Scientist: The target is a carrier domain-containing protein from Gammaproteobacteria: MTILMKVSEIIRDVLDEELDITMGTSASDAEDWDSLANIQIIDAIEKEFDINLSIKDIDVLNKAGNVGATIDLIRYRMTS

The starting binder is a nanobody, numbered sequentially along its chain: QVQLVESGGSLVQPGGSLRLSCAASGRTSDILIIGWFRQAPGKEREFVAAIYWKGGITNYADSAKGRFTLSRDNTKNTVYLQMNSLKPDDTAVYYCAALLRGGSYRRRHGFDYWGQGTQVTVSS

Folding the sequences together gives this model.
């Protein structure tokens, strides 16, 4: 299962929505994707990929985040 | 197991300020988010504000923005809600609640643990 497929399942589960997710998808594309939901998504990502995201990593995703940027950060932390 | 105890609710005049406290105990390392909710008589419980337990990230309901501030004391397992410019519409029982890490995200609709509440009354 690809990283995009795993991240997409996490997002759908947290939002409880059948959202179509692409690399360009961001929080502005979903009504319920507020900062609280984003914290839950990030926690689920840390658990799924066995990685640790810093407060700085989370802040970067909150400001510039789309699914593609999230996946890039996941890959970076998996190899660090 | 997490226990939450709110304090600081009282009677204040319109325009006044209060600081509410939410003291967490038990397995506090499992906490992801602390939220504040309120319920006025005859109304549904509504979201007020939330803070990421690790700090640096907050979220406020529109009714709270600019007037209420969340903070966490690094040396204590306590979250504070500073409420300024209080209005009669802010009259409610205020609850803190904890959302835990590592749970099932498939049905994430509510917080896992709740305090018993603290009464805030803003009388004109």
């Amino acid at each position: 299962m690809t990283i995009l497929m795993k991240v997409s399942e996490i997002i759908r589960d947290v939002l409880d929505e059948e959202l179509d997710i692409t690399m360009g998808t961001s929080a502005s594309d979903a009504e319920d994707w507020d900062s609280l939901a984003n914290i839950q998504i990030i926690d689920a990502i840390e658990k799924e990929f066995d990685i640790n995201l810093s407060i700085k990593d989370i802040d970067v995703l909150n400001k510039a985040g789309n699914v593609g940027a999230t996946i890039d950060l996941i890959r970076y932390r998996m190899t660090s | 197991q997490v226990q939450l105890v709110e304090s600081g609710g009282s009677l204040v005049q319109p325009g006044g300020s209060l600081r509410l406290s939410c003291a967490a105990s038990g397995r506090t390392s499992d906490i992801l988010i602390i939220g504040w909710f309120r319920q006025a008589p005859g109304k549904e419980r509504e979201f007020v504000a939330a803070i990421y337990w690790k700090g640096g990230i907050t979220n406020y309901a529109d009714s709270a923005k600019g007037r209420f501030t969340l903070s966490r004391d690094n040396t204590k397992n306590t979250v504070y809600l500073q409420m300024n410019s209080l209005k009669p519409d802010d009259t409610a029982v205020y609850y803190c609640a904890a959302l835990l890490r590592g749970g099932s995200y498939r049905r994430r609709h509510g917080f896992d643990y709740w305090g018993q509440g603290t009464q805030v009354t803003v009388s004109s």

How does it sit?

Colleague: Every effect on binding that we discuss comes from predicted structures, with nothing tested in a laboratory. The binder's CDR1 (Leu32, Ile33) and CDR2 (Ala50, Tyr52, Lys54, Ile57) cover a largely hydrophobic target patch including Leu36, Ile39, Ile55 and Ile58. In CDR3, Arg101 forms salt bridges with target Asp43 and Glu46, the Gly102 backbone hydrogen-bonds to target Asp43 and Lys47, and Tyr105 lies against target Val14, Asp43 and Ala44.

Scientist: With that as the baseline, what does the mutant I57V+R107F do?

Colleague: It is predicted to be deleterious. Valine shortens Ile57, which touches target Ile39 and Ile58, while phenylalanine replaces an arginine with no stable partner. The mutant has no reliable pose, so neither substitution can be singled out.

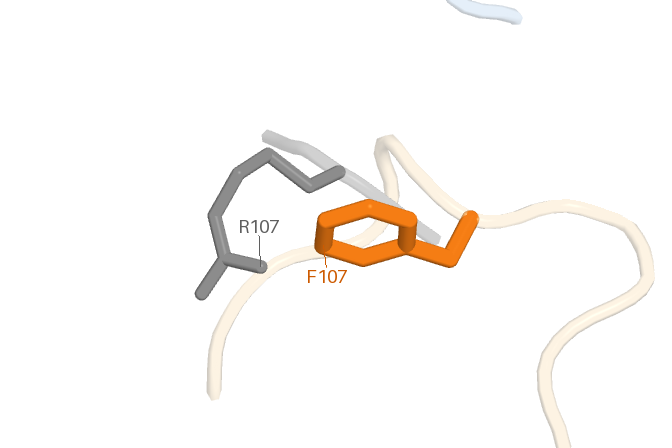
R107F, with no target residue near enough to draw; close-ups show old side chains in gray, new ones in orange and target residues in blue. Dashes in these pictures mark polar contacts in a single prediction; the discussion ignores those that don't recur across predictions.

Scientist: What about Y52S+S104V?

Colleague: A large predicted loss. Tyr52 rests against target Ile39 and Ile58, and a small, polar serine probably cannot replace that ring. Ser104 in CDR3 has no lasting contact to lose, but without a dependable pose the valine's role is unknown.

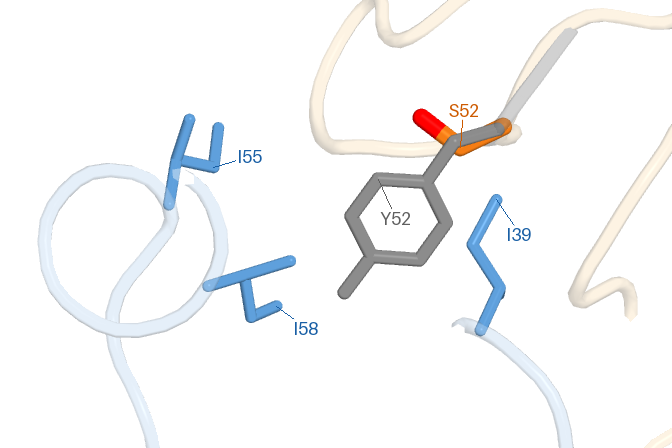
Y52S beside target Ile39, Ile55 and Ile58.

Scientist: And R101H+G103K, both in CDR3?

Colleague: That is predicted to be neutral. His101 still touches target Asp43 but gives up arginine's salt bridges, and Lys103, like the glycine, finds no partner. Elsewhere, binder Arg107 pairs with target Asp34 and the Tyr105 backbone bonds to target Gln40, which may compensate. The baseline stays.

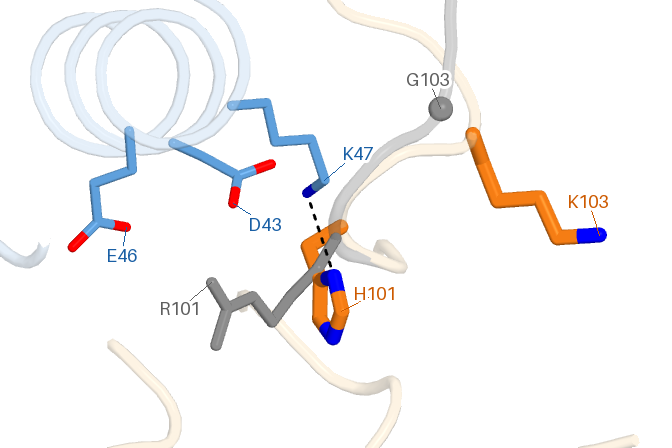
R101H+G103K with target Asp43, Glu46 and Lys47.

Scientist: How does L32I+F111Y fare?

Colleague: It is computed to be strongly unfavorable, with no trustworthy pose. Binder Leu32 fits against target Ile39, Gln40 and Asp43, and isoleucine's branch nearer the backbone might disturb that fit. Phe111 in CDR3 makes no consistent contact, though an indirect effect of tyrosine remains possible.

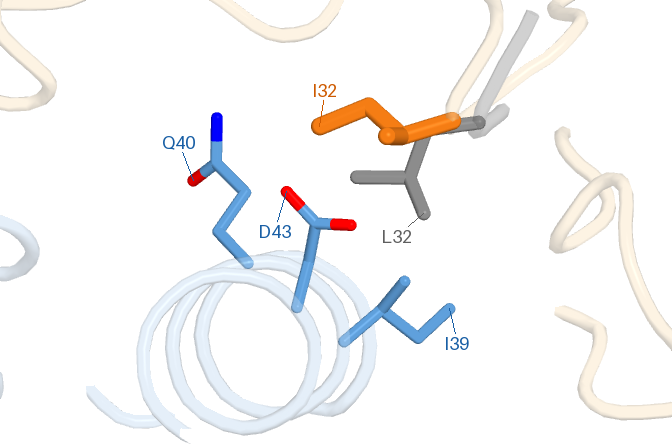
L32I near target Ile39, Gln40 and Asp43.

Scientist: What happens with G103S+R107F?

Colleague: This is predicted to be beneficial and becomes the baseline. Phe107 reaches target Leu36 and Ala37, a nonpolar surface suited to its ring, and its backbone bonds to target Gln40. Ser103 stays unengaged. Nearby, Arg108 pairs with target Asp34, Arg106 meets target Asp16, and Tyr105 trades its hold on target Val14 and Asp43 for a backbone bond to Gln40. R107F also appears in a losing mutant, so its company seems to matter.

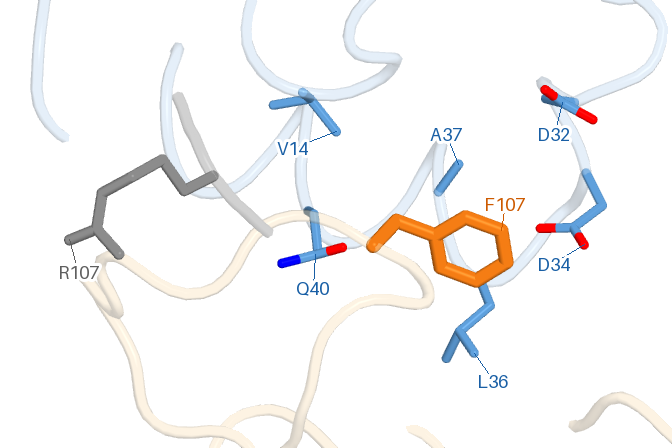
R107F among target Leu36, Ala37 and Gln40.

Scientist: On that baseline, what does I57V+S104V give?

Colleague: A large computed loss. Valine may reach target Ile39 less well than Ile57 does in this arrangement, while Ser104 again has no regular partner. The mutant cannot be placed reliably, leaving the cause open.

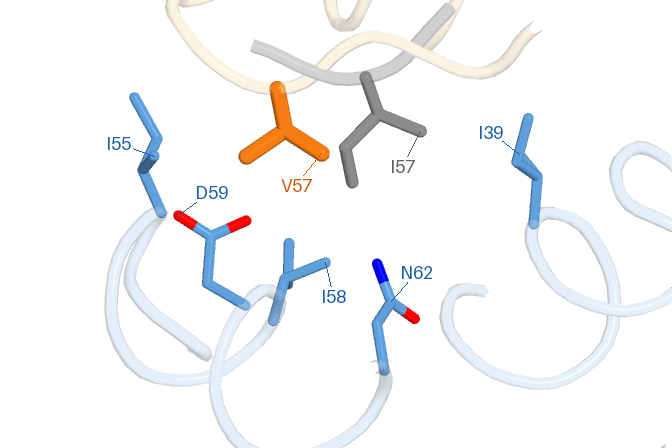
I57V near target Ile39, Ile55 and Ile58.

Scientist: What about R101K+R108H?

Colleague: It is predicted to be strongly deleterious, and its pose is uncertain. Arg101 pairs with target Asp43 and Glu46, while Arg108 pairs with target Asp34 and bonds to the backbone of target Asp32. Lysine keeps its charge, but histidine is short and mostly uncharged. Since an earlier mutant tolerates histidine at 101, I suspect position 108, without proof.

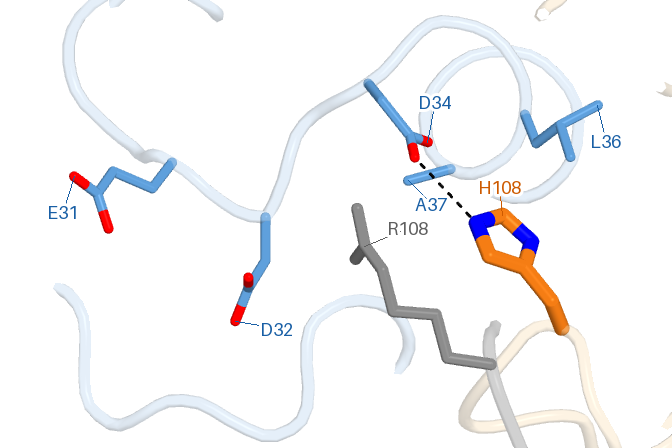
R108H beside target Asp32 and Asp34.

Scientist: How about L32F+I33V+I57L+R106I, across all three loops?

Colleague: The computed effect is neutral, so the baseline holds. The binder sits differently: Phe32 reaches target Ile42, Asp43, Glu46 and Ile58, and Leu57 moves to target Ile55, Ile58 and Asp59. Val33 keeps target Ile39 but loses Leu36, and Ile106 lacks arginine's salt bridge to target Asp13. New packing may offset those losses.

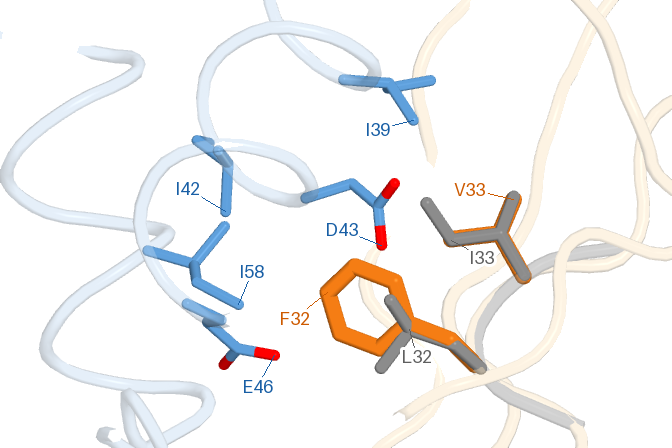
L32F+I33V with target Ile39, Ile42, Asp43, Glu46 and Ile58.

Scientist: And Y52I+K54W+R106N+F107N?

Colleague: That is computed to be strongly unfavorable. It replaces side chains touching target Ile39 and Ile55 from CDR2, and target Asp13, Leu36 and Ala37 from CDR3. Polar asparagine seems a poor match for Phe107's nonpolar site, but no credible pose emerges to separate the effects.

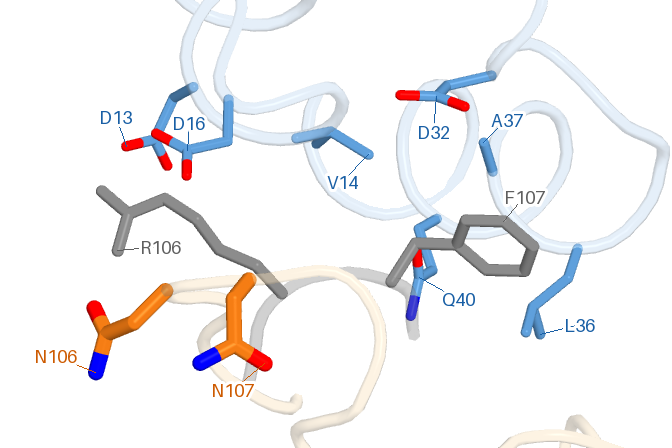
R106N+F107N near target Asp13, Asp16, Leu36 and Ala37.

Scientist: What does R101N+R106N do?

Colleague: It brings a large predicted loss, without a settled pose. Asparagine cannot reproduce Arg101's salt bridges to target Asp43 and Glu46, or Arg106's to target Asp13. Each arginine is replaced in a neutral mutant, so losing both together may be the difficulty.

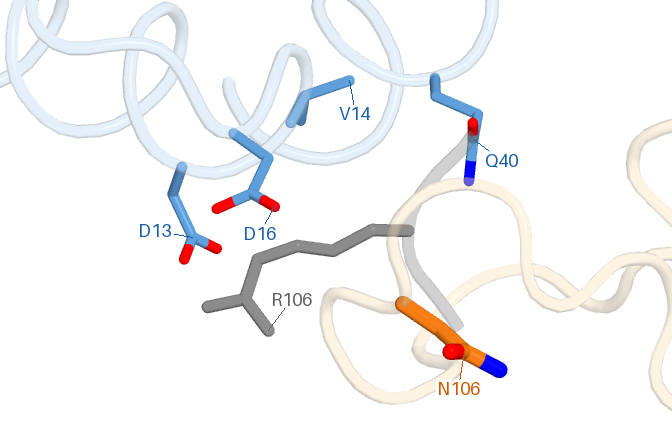
R106N near target Asp13, Val14 and Asp16.

Scientist: What about G56I+T58Y in CDR2?

Colleague: The pair is predicted to be deleterious. Binder Gly56 has no persistent contact and Thr58 only grazes target Ser35, so lost contacts explain little. Added bulk might strain the loop, but the new pose is too uncertain to tell.

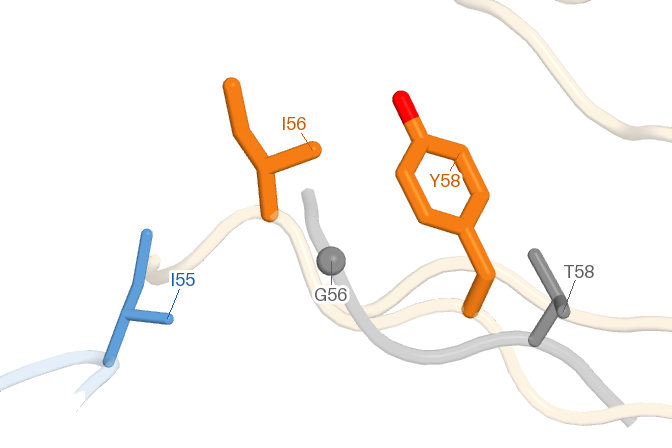
G56I+T58Y with target Ile55.

Scientist: And K54N+F107R?

Colleague: It is computed to be strongly unfavorable. Asparagine shortens the side chain touching target Ile55, and arginine puts a charge where Phe107 covers target Leu36 and Ala37. Either could contribute, and no reliable pose is found.

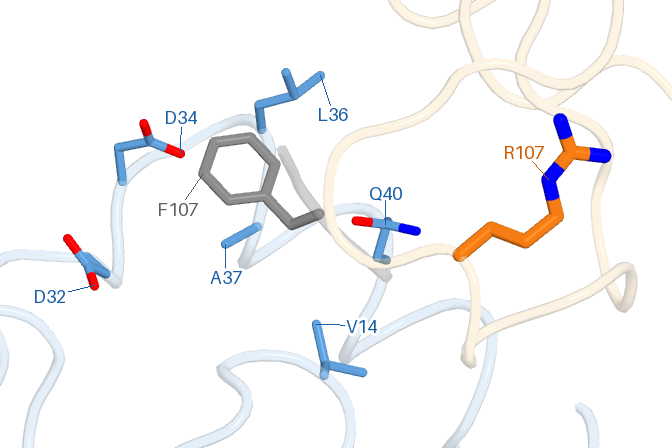
F107R near target Leu36, Ala37 and Gln40.

Scientist: What comes of S104V+Y105R+R106N+G110D, all in CDR3?

Colleague: A large predicted gain, and the new baseline. Unlike the serine, Val104 nestles against target Ile10, Asp13 and Val14, with a backbone-to-backbone hydrogen bond to Val14. Asn106 exchanges arginine's hold on target Asp13 for bonds to the target's Val14 and Leu15 backbone. Arg105 keeps the backbone bond to target Gln40, and Asp110 has no partner.

Binder Ser103 and His109 gain bonds to target Gln40 and Asp16 respectively, although some contacts go, including Arg101's bridge to target Glu46. S104V and R106N each appear in losing mutants, so I infer that the remodelled loop works as a unit.

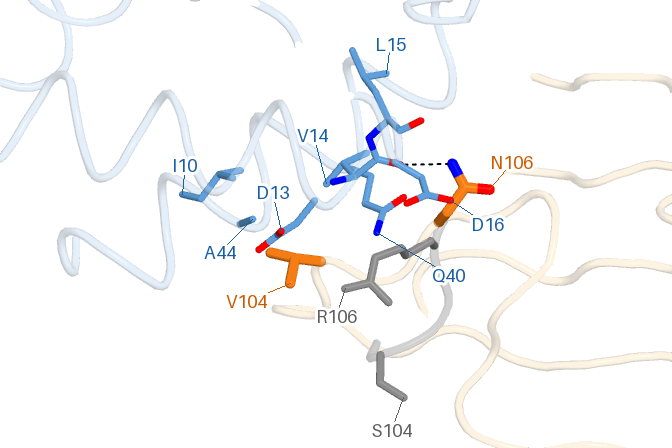
S104V+R106N with target Ile10, Asp13, Val14, Leu15 and Asp16.

Scientist: From there, how does L32P+S103A fare?

Colleague: It is predicted to be strongly deleterious, leaving no dependable pose. Proline constrains the backbone and removes binder Leu32's reach toward target Gln40 and Asp43. Ser103 bonds to target Gln40 through its backbone, which alanine could also do, making proline the likelier culprit.

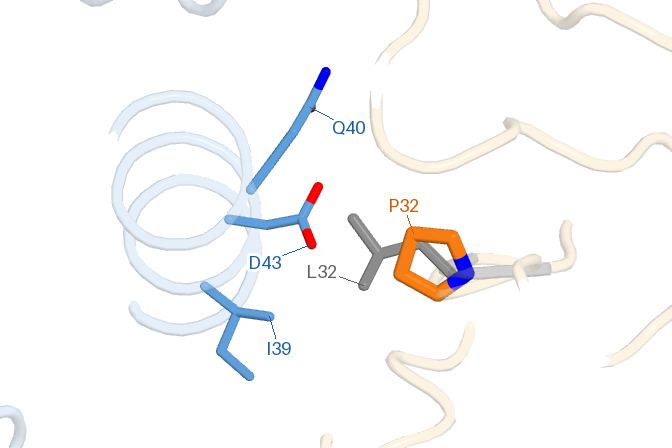
L32P beside target Ile39, Gln40 and Asp43.

Scientist: What about N106R+F107R?

Colleague: Restoring those original arginines is a large computed loss. Asn106's bonds to the target backbone and Phe107's contact with target Leu36 and Ala37 give way to glancing touches around target Asp13 and Val14. The binder shifts, and Val104 leaves target Ile10 and Asp13. Even on an acidic target, fit apparently matters more here than added positive charge.

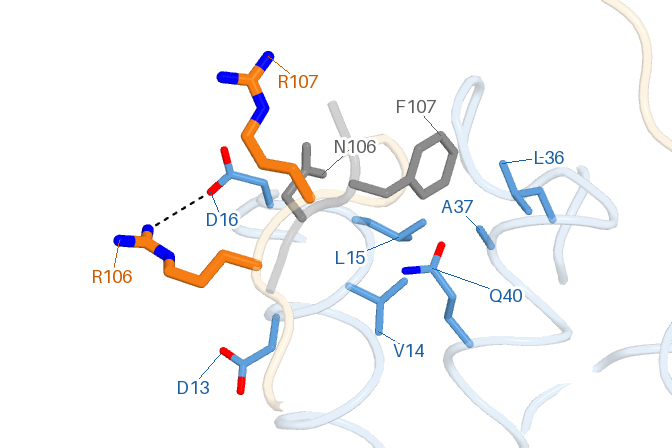
N106R+F107R with target Asp13, Val14, Asp16, Leu36 and Ala37.

Scientist: And I57V+L100P?

Colleague: This is computed to be favorable and is carried forward. Val57 touches target Ser35, Leu36 and Ile39, just as isoleucine does in the baseline, and neither residue at 100 engages the target. Binder Ile33 adds contact with target Gln40. The contacts hardly explain the gain; proline may stiffen CDR3. Given its earlier appearances, I57V seems to depend on context.

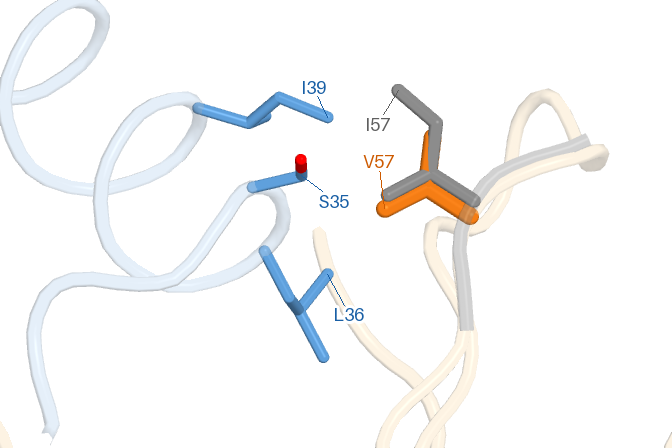
I57V against target Ser35, Leu36 and Ile39.

Scientist: What does T58S+N59L+R101D+G102P give?

Colleague: A large predicted loss, with no convincing pose. Binder Thr58 only brushes target Leu36, but leucine cannot make Asn59's hydrogen bond to target Asp34. Asp101 brings negative charge near target Asp43, and proline lacks the backbone NH that Gly102 can offer that residue. Any of these could matter.

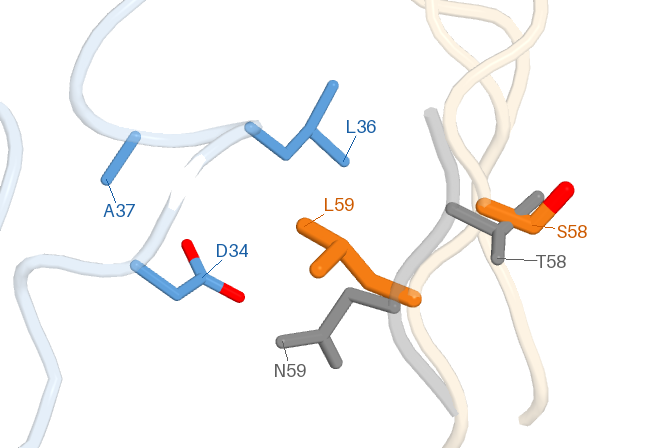
T58S+N59L near target Asp34, Leu36 and Ala37.

Scientist: How about R105K+F111Y?

Colleague: It is predicted to be beneficial and becomes the baseline. Lys105 keeps the backbone bond to target Gln40, and Tyr111, like phenylalanine, has no stable target contact. Binder Arg108 gains a salt bridge with target Asp32, so the benefit may come indirectly through loop shape. Neither substitution is isolated.

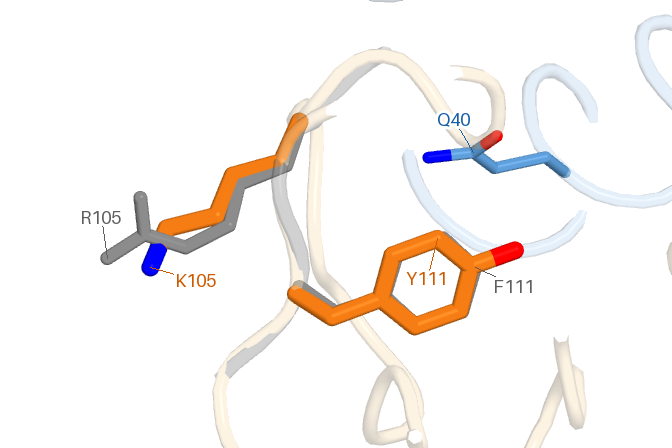
R105K+F111Y with target Gln40.

Scientist: And I33L+H109G?

Colleague: That is computed to be unfavorable. Leu33 keeps target Leu36 but loses Gln40, and glycine removes His109's hydrogen bond to target Asp16. Arg108's bridge to target Asp32 also goes, while binder Asn59 gains contact with target Leu36. A looser CDR3 could be responsible, though CDR1 changes too.

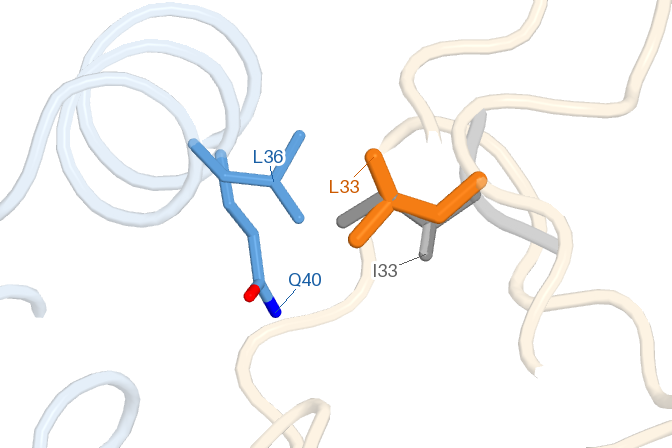
I33L beside target Leu36 and Gln40.

Scientist: Which design comes out best overall?

Colleague: The baseline reached with R105K+F111Y, a large predicted gain over the start, with a confidently modelled interface. Relative to the start it carries I57V+L100P+G103S+S104V+Y105K+R106N+R107F+G110D+F111Y, and its sequence is: QVQLVESGGSLVQPGGSLRLSCAASGRTSDILIIGWFRQAPGKEREFVAAIYWKGGVTNYADSAKGRFTLSRDNTKNTVYLQMNSLKPDDTAVYYCAALPRGSVKNFRHDYDYWGQGTQVTVSS

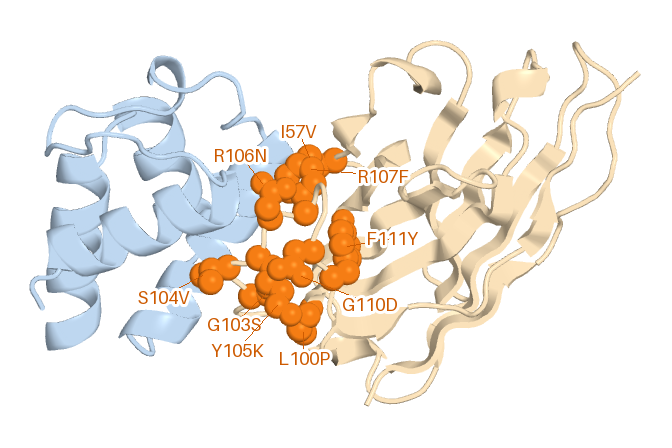
The final complex, with the target in pale blue, the binder in pale orange and side chains that differ from the start as orange spheres.

Scientist: So what does this target want from a binder?

Colleague: The predictions favor hydrophobic cover for the target's Leu36, Ala37 and Ile39, supplied by binder Ile33, Tyr52, Val57 and Phe107, with Leu32 against target Gln40 and Asp43. A compact nonpolar Val104 suits target Ile10 and Val14, together with a short, polar Asn106 that bonds to the neighboring target backbone.

Around that core, they favor positive charges or hydrogen-bond donors facing the target's aspartates: Arg101 for Asp43, Arg108 for Asp32, His109 for Asp16 and Asn59 for Asp34. Binder positions 102, 103 and 105 hold target Asp43 and Gln40 through their backbone, so loop shape probably matters as much as side chains.

They disfavor mutants that remove the ring at 52 or 107, put proline at 32 or 102, place an acid at 101, or strip the side chain from 109. Since every substitution comes with others, these preferences are best read as combinations that suit a particular loop.